The target is the CSON014326 protein from Nematocera, possibly just one domain of it. The binding site spans helices and a loop between them, and the binder is a 65-residue minibinder with two helices.

Target sequence: MARNFYDVLQIPLDASQEEIKKSYQNLVLKHHPDKTNTESHTEFIEIDEAWKVLRDPEKRKQYDAELGQSRFDDKPIVHETLKKSDFEYDEESETYYHDCRCGGVYLIPDEFEANEDKAEKSLYIACDECSLVIELEKG

Starting binder: SSEEIEELEERAQELQEQLESLRRLLERASGDPDNEREVPILEDIIDDFEEDIEEIEEEIKELES

In silico complex, binder last:
Amino acid sequence: MARNFYDVLQIPLDASQEEIKKSYQNLVLKHHPDKTNTESHTEFIEIDEAWKVLRDPEKRKQYDAELGQSRFDDKPIVHETLKKSDFEYDEESETYYHDCRCGGVYLIPDEFEANEDKAEKSLYIACDECSLVIELEKG
Amino acid sequence: SSEEIEELEERAQELQEQLESLRRLLERASGDPDNEREVPILEDIIDDFEEDIEEIEEEIKELES
């Protein structure tokens, strides 16, 4: 998995804004520019970049949406490849779903903002109960 | 409330000590041309710390009112 802003700040994806700020503040002190190590200069800049995005709730929301799809940039091991026609539509929740063999479900996301820019790519959907992943073919 | 104020005061003190460290880093970086890219970043970081401290102090003042 490529290093993302949460990896840079060494925090979980569900970190609170307070946790993000505290980690940023601690890391800035560790990676200060008076070190002559090139790695320290690079890390200092990366820490600042991560902070500038994650500190802003709107930028964070957009980053998280883009990150949710980019975690599949390396082709994951898929349990099954499905088409949209293999999903059933639930009128009450207005969602497309497919039952997982574990008892959970695969849900097609309502919003495809990250996927609109990558219409040529397959969409990967993880089961809400287990670690199985399916690939949704376009079409 | 008294417990909440003590927690805020401790957080403000921690930030103040970190801010002093950052100001020393800025002074050293400003004297070194190799750190030209890091100076504006440090200046922004210091501003962020100053703003955080001010917000905490205002919150304490409101709780003490």

All structures and effects on binding here are computed estimates, not measurements. Each round alters the working design, the best so far. Residues belong to the binder unless marked as the target's.

## Round 1: positions 25 and 44

Problem: What does Leu25→Arg + Asp44→Trp do, with one change in each helix?

Solution: Predicted binding is weaker, and the pair is dropped. Leu25 lay against target His32 and Asp34, while Asp44 formed a salt bridge with target Lys52. The variant has no reliable pose, so neither change can be singled out.

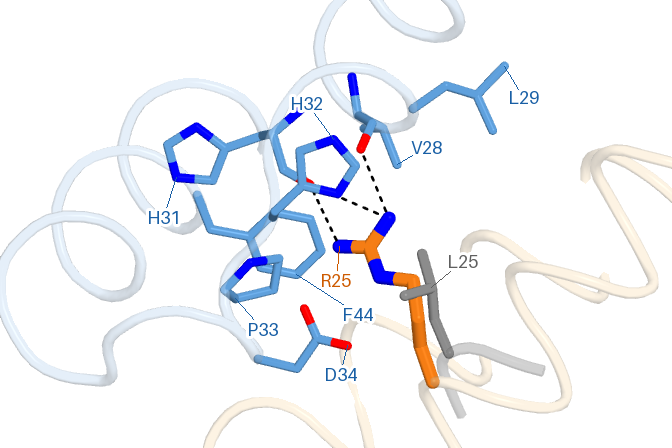
Leu25→Arg near target His32, Pro33 and Asp34, with the old side chain gray, the new one orange and target residues blue. Here and below, any dashes link polar atoms that lie close in one sampled model; the text follows the consensus of the predictions, so the two can differ.

## Round 2: position 14

Problem: How does Glu14→Tyr in helix 1 fare?

Solution: Computed binding is about level, so Glu14 stays. The glutamate has no consistent contact, and the tyrosine only grazes target Leu29, probably too lightly to matter.

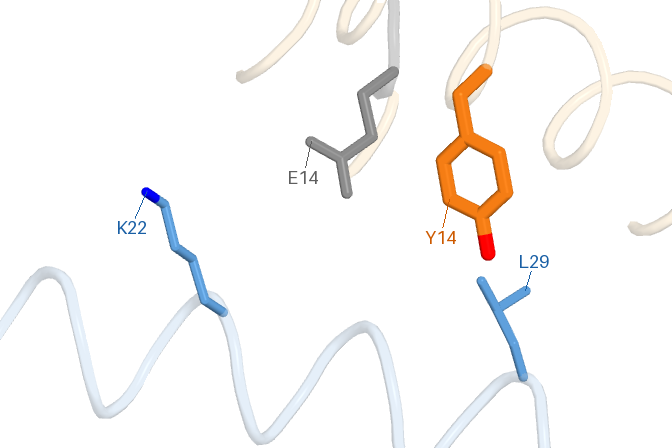
Glu14→Tyr with target Lys22 and Leu29.

## Round 3: positions 29 and 35

Problem: What comes of Ala29→Met in helix 1 + Asn35→Thr in the loop?

Solution: Predicted binding hardly moves, and neither is kept. Met29 reaches target Pro33, which alanine did not steadily touch. Thr35, like asparagine, merely brushes target Pro33 and His41.

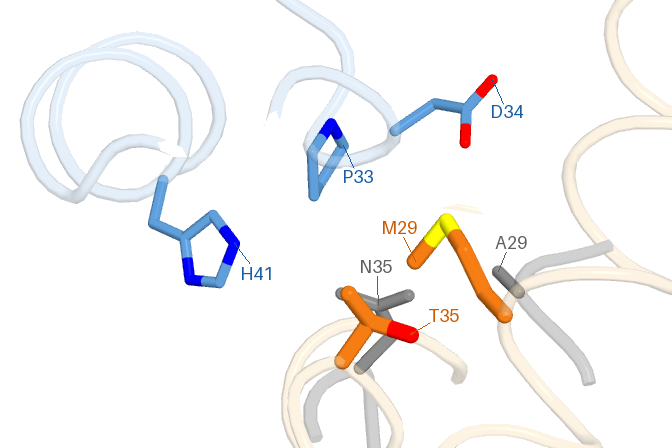
Ala29→Met + Asn35→Thr with target Pro33, Asp34 and His41.

## Round 4: position 45

Problem: What happens with Ile45→Ala in helix 2?

Solution: Computed binding goes up, and Ala45 enters the working design. Isoleucine pressed against target Tyr24, Val28 and Phe44; alanine just skims the first two. Meanwhile, binder Ile41 gains contact with target Ile45. A smaller side chain may let the helix settle better.

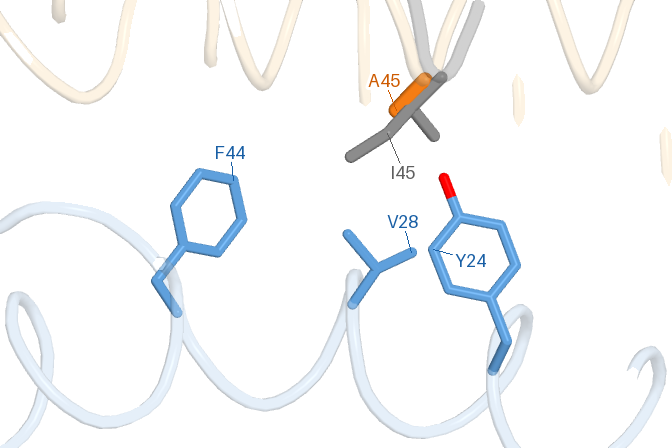
Ile45→Ala with target Tyr24, Val28 and Phe44.

## Round 5: position 38

Problem: What is the effect of Glu38→Leu in helix 2?

Solution: The predicted loss is large, so Glu38 stays. Glutamate rested against target Pro33, His41 and Phe44 and hydrogen-bonded to that histidine. Leucine cannot make this bond, a plausible cause, though its pose is too uncertain to tell.

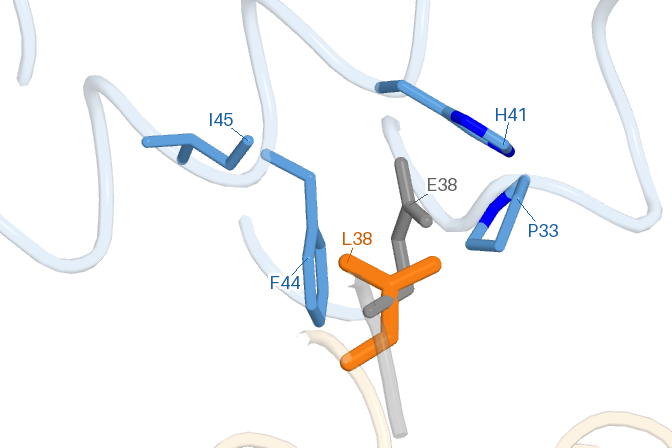
Glu38→Leu with target Pro33, His41 and Phe44.

## Round 6: position 42

Problem: How does Leu42→Tyr in helix 2 compare?

Solution: Predicted binding is stronger, and Tyr42 is carried forward. It keeps leucine's contacts with target Pro33 and Phe44, adds target Val28, and hydrogen-bonds to the backbone of target His31. Glu38 also gains a bond to that histidine. A ring with a hydroxyl seems suited to this greasy patch with a polar edge.

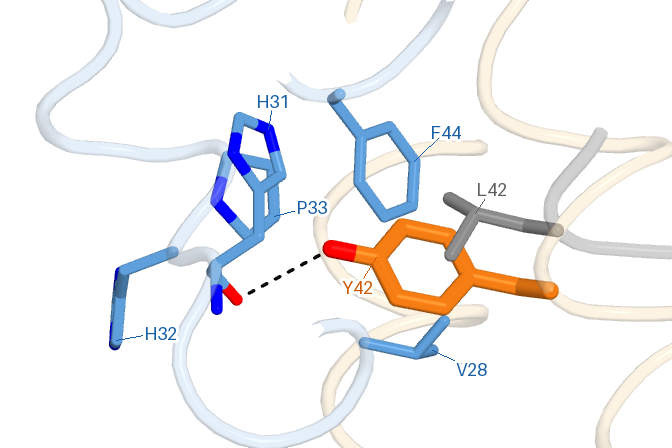
Leu42→Tyr with target Val28, His31, Pro33 and Phe44.

## Round 7: position 25

Problem: What does Leu25→Tyr in helix 1 bring?

Solution: It is computed to be favorable and joins the working design. Leucine touched target Leu29 and His32. Tyrosine retains both, reaches target Pro33, and hydrogen-bonds to target His32 and the backbone of target Leu29. Combining packing with polar bonds probably explains the gain.

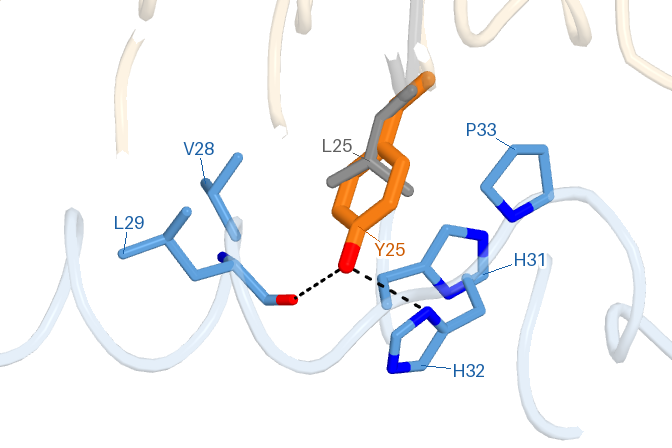
Leu25→Tyr with target Leu29, His32 and Pro33.

## Round 8: position 52

Problem: What follows from Asp52→Ser in helix 2?

Solution: Computed binding goes down, so Asp52 remains. Aspartate made a salt bridge with target Lys21 and a hydrogen bond to target Gln25. Serine hydrogen-bonds to both but is uncharged. Although Glu55 now pairs with the lysine, Tyr25 loses hold of target Leu29, suggesting that Asp52 helps position the whole binder.

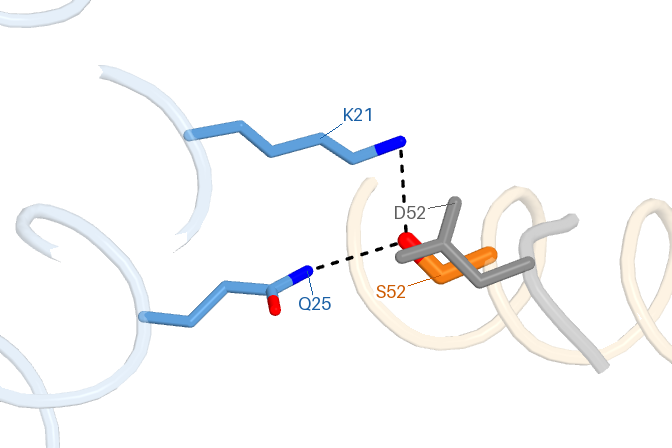
Asp52→Ser with target Lys21 and Gln25.

## Round 9: position 11

Problem: How does the charge reversal Arg11→Glu in helix 1 turn out?

Solution: Predicted binding is essentially unchanged, and Arg11 stays. Arginine only brushed target Gln25 and glutamate finds no lasting partner, so this position appears peripheral.

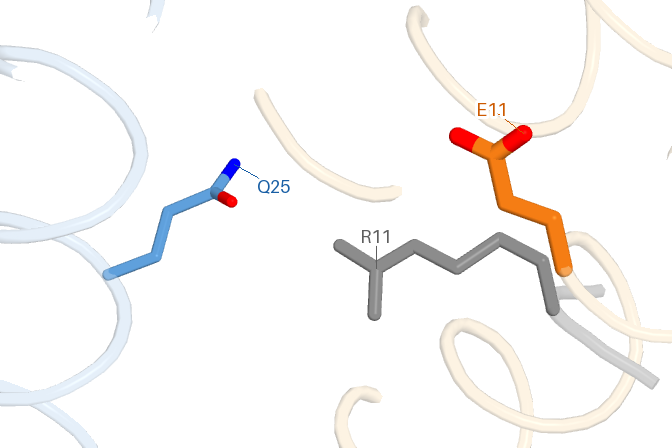
Arg11→Glu with target Gln25.

## Round 10: positions 38 and 44

Problem: What does Glu38→Ser + Asp44→His in helix 2 do?

Solution: The pair is computed to be unfavorable and is set aside. His44 replaces a like-charge encounter with target Asp48 by a hydrogen bond. Ser38, however, keeps only target Phe44, giving up glutamate's bonds to target His31 and His41. That may be the cost, but this round cannot separate the changes.

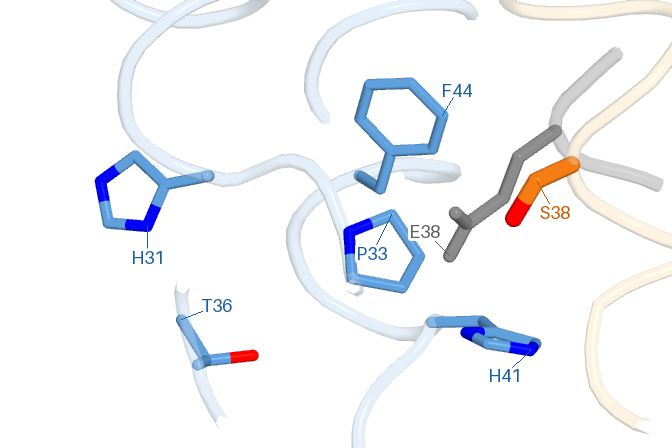
Glu38→Ser with target His31, His41 and Phe44.

## Round 11: position 22

Problem: What results from Leu22→Tyr in helix 1?

Solution: Predicted binding is far weaker, and Leu22 is retained. Leucine nestled against target Leu29. The larger ring may not fit there, but without a dependable pose this remains a guess.

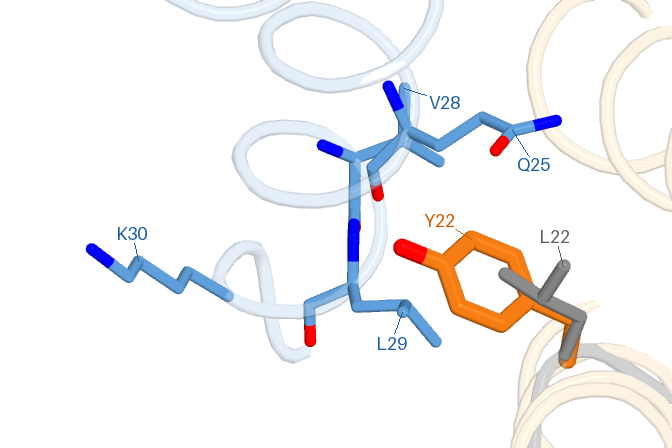
Leu22→Tyr, laid onto the earlier design's pose, with target Gln25, Val28, Leu29 and Lys30.

## Round 12: positions 37 and 48

Problem: How does Arg37→Gln + Asp48→Thr in helix 2 perform?

Solution: There is a predicted gain, and both are adopted. Gln37 hydrogen-bonds to target His41, which arginine only skimmed. Thr48 trades aspartate's salt bridge with target Arg55 for a hydrogen bond to target Gln25. Ala45 now sits against target Tyr24 and Val28, its backbone bonding to the tyrosine. The fit looks closer, though neither change can claim the credit alone.

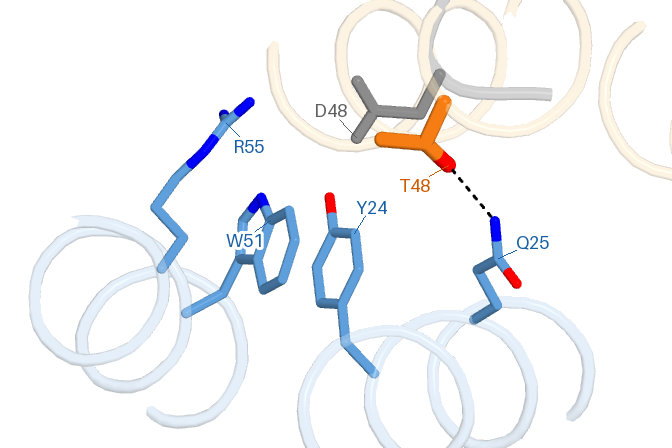
Asp48→Thr with target Tyr24, Gln25, Trp51 and Arg55.

## Round 13: position 48

Problem: What about Thr48→Ala in helix 2?

Solution: The result is a predicted loss, so Thr48 stays. Alanine touches target Tyr24 and Trp51, and its backbone bonds to target Lys21, but it has no hydroxyl for target Gln25. Tyr25 also slips off target Leu29 and Pro33, so threonine's bond may steady the wider interface.

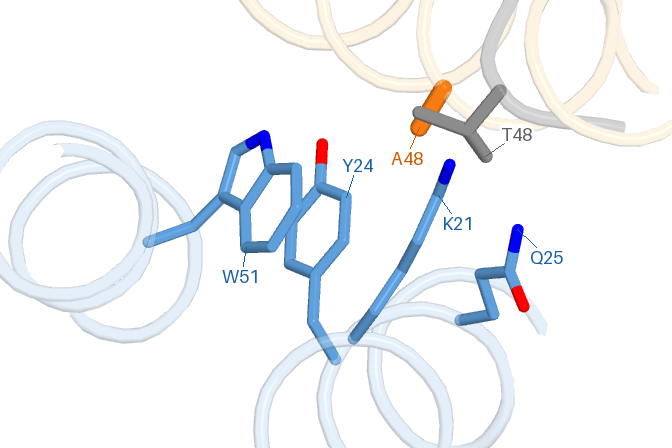
Thr48→Ala with target Lys21, Tyr24, Gln25 and Trp51.

## Round 14: positions 30 and 48

Problem: What happens when the change is Ser30→Glu in helix 1 + Thr48→Ala?

Solution: Computed binding goes down, and both are discarded. Neither residue at position 30 holds a contact with the target. Ala48 behaves as before, again lacking the bond to target Gln25, and likely accounts for the result.

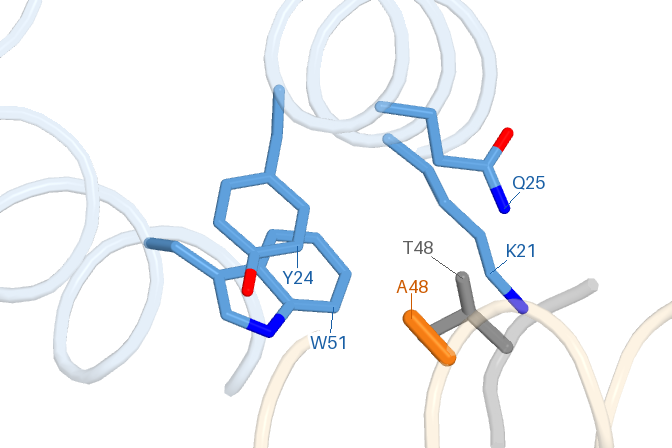
Thr48→Ala with target Lys21, Tyr24, Gln25 and Trp51.

## Round 15: position 38

Problem: What does Glu38→Ser do by itself?

Solution: Predicted binding is weaker, so Glu38 remains. Serine touches target Phe44 but forfeits the bonds to target His31 and His41. Since leucine also fared poorly, this position seems to need both reach and a polar tip.

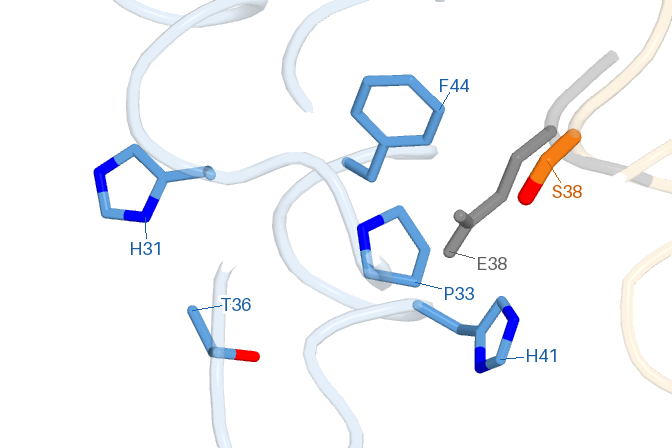
Glu38→Ser with target His31, His41 and Phe44.

## Round 16: positions 35 and 49

Problem: How does Asn35→Pro in the loop + Phe49→Ile in helix 2 fare?

Solution: Computed binding stays much the same, and the working design stands. Proline loses asparagine's hydrogen bond to the backbone of target Pro33. Isoleucine keeps phenylalanine's contact with target Gln25 but not target Leu29. These contacts may be minor, or offset by Gln37 settling against target His41.

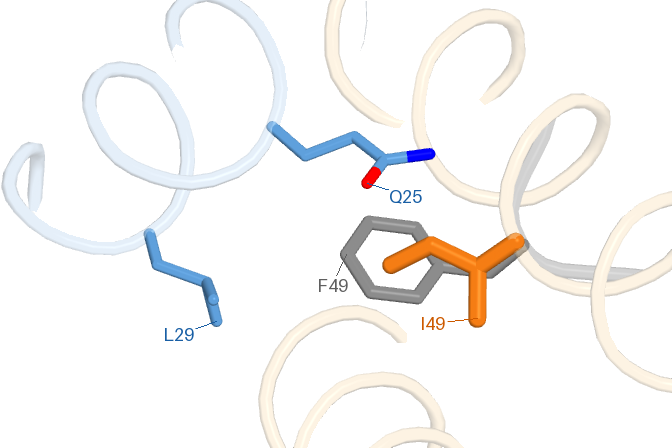
Phe49→Ile with target Gln25 and Leu29.

## Round 17: positions 3 and 29

Problem: What is the effect of Glu3→Pro + Ala29→Val in helix 1?

Solution: The pair is computed to be favorable, and both are kept. Position 3 has no steady target contact either way. Val29 rests on target Pro33, which alanine only grazed. Yet Met29 reached that proline in round 3 with no predicted gain, so this contact alone does not explain the result, and neither change is tested separately.

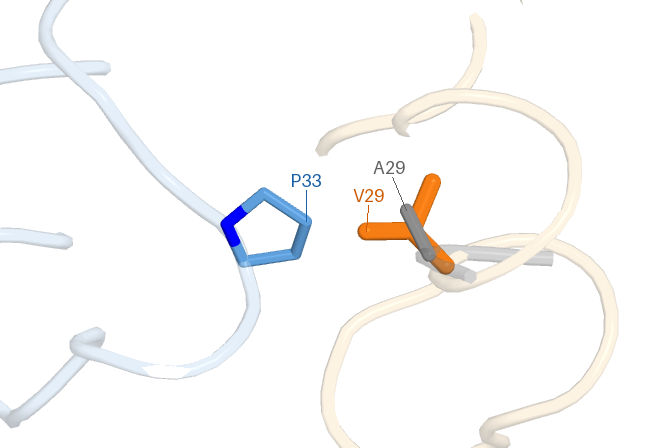
Ala29→Val with target Pro33.

## What this target wants

The best design carries Glu3→Pro + Leu25→Tyr + Ala29→Val + Arg37→Gln + Leu42→Tyr + Ile45→Ala + Asp48→Thr. Its predicted binding is far stronger than the starting binder's, and its interface is modelled with confidence.

Final binder: SSPEIEELEERAQELQEQLESLRRYLERVSGDPDNEQEVPIYEDAIDTFEEDIEEIEEEIKELES

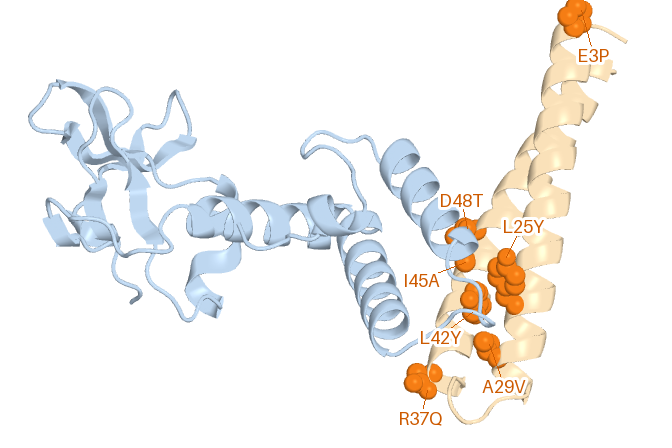
The final complex, with the target pale blue, the binder pale orange and side chains that differ from the start as orange spheres.

The predictions favor tyrosines at 25 and 42, packing and hydrogen-bonding around the target's stretch from Val28 to Pro33. They favor a long polar glutamate at 38, between target His31 and His41, and a small alanine at 45, facing target Tyr24 and Val28. Leucine suits position 22 beside target Leu29, and Ile41 covers target Phe44 and Ile45.

Further along helix 2, they favor threonine over alanine at 48 for target Gln25, and a negative charge at 52 for target Lys21. Gln37 and Val29 make plausible contacts, but have support only from paired changes.

The predictions argue against tyrosine at 22, leucine or serine at 38, isoleucine at 45, alanine at 48, serine at 52, and Arg25 combined with Trp44.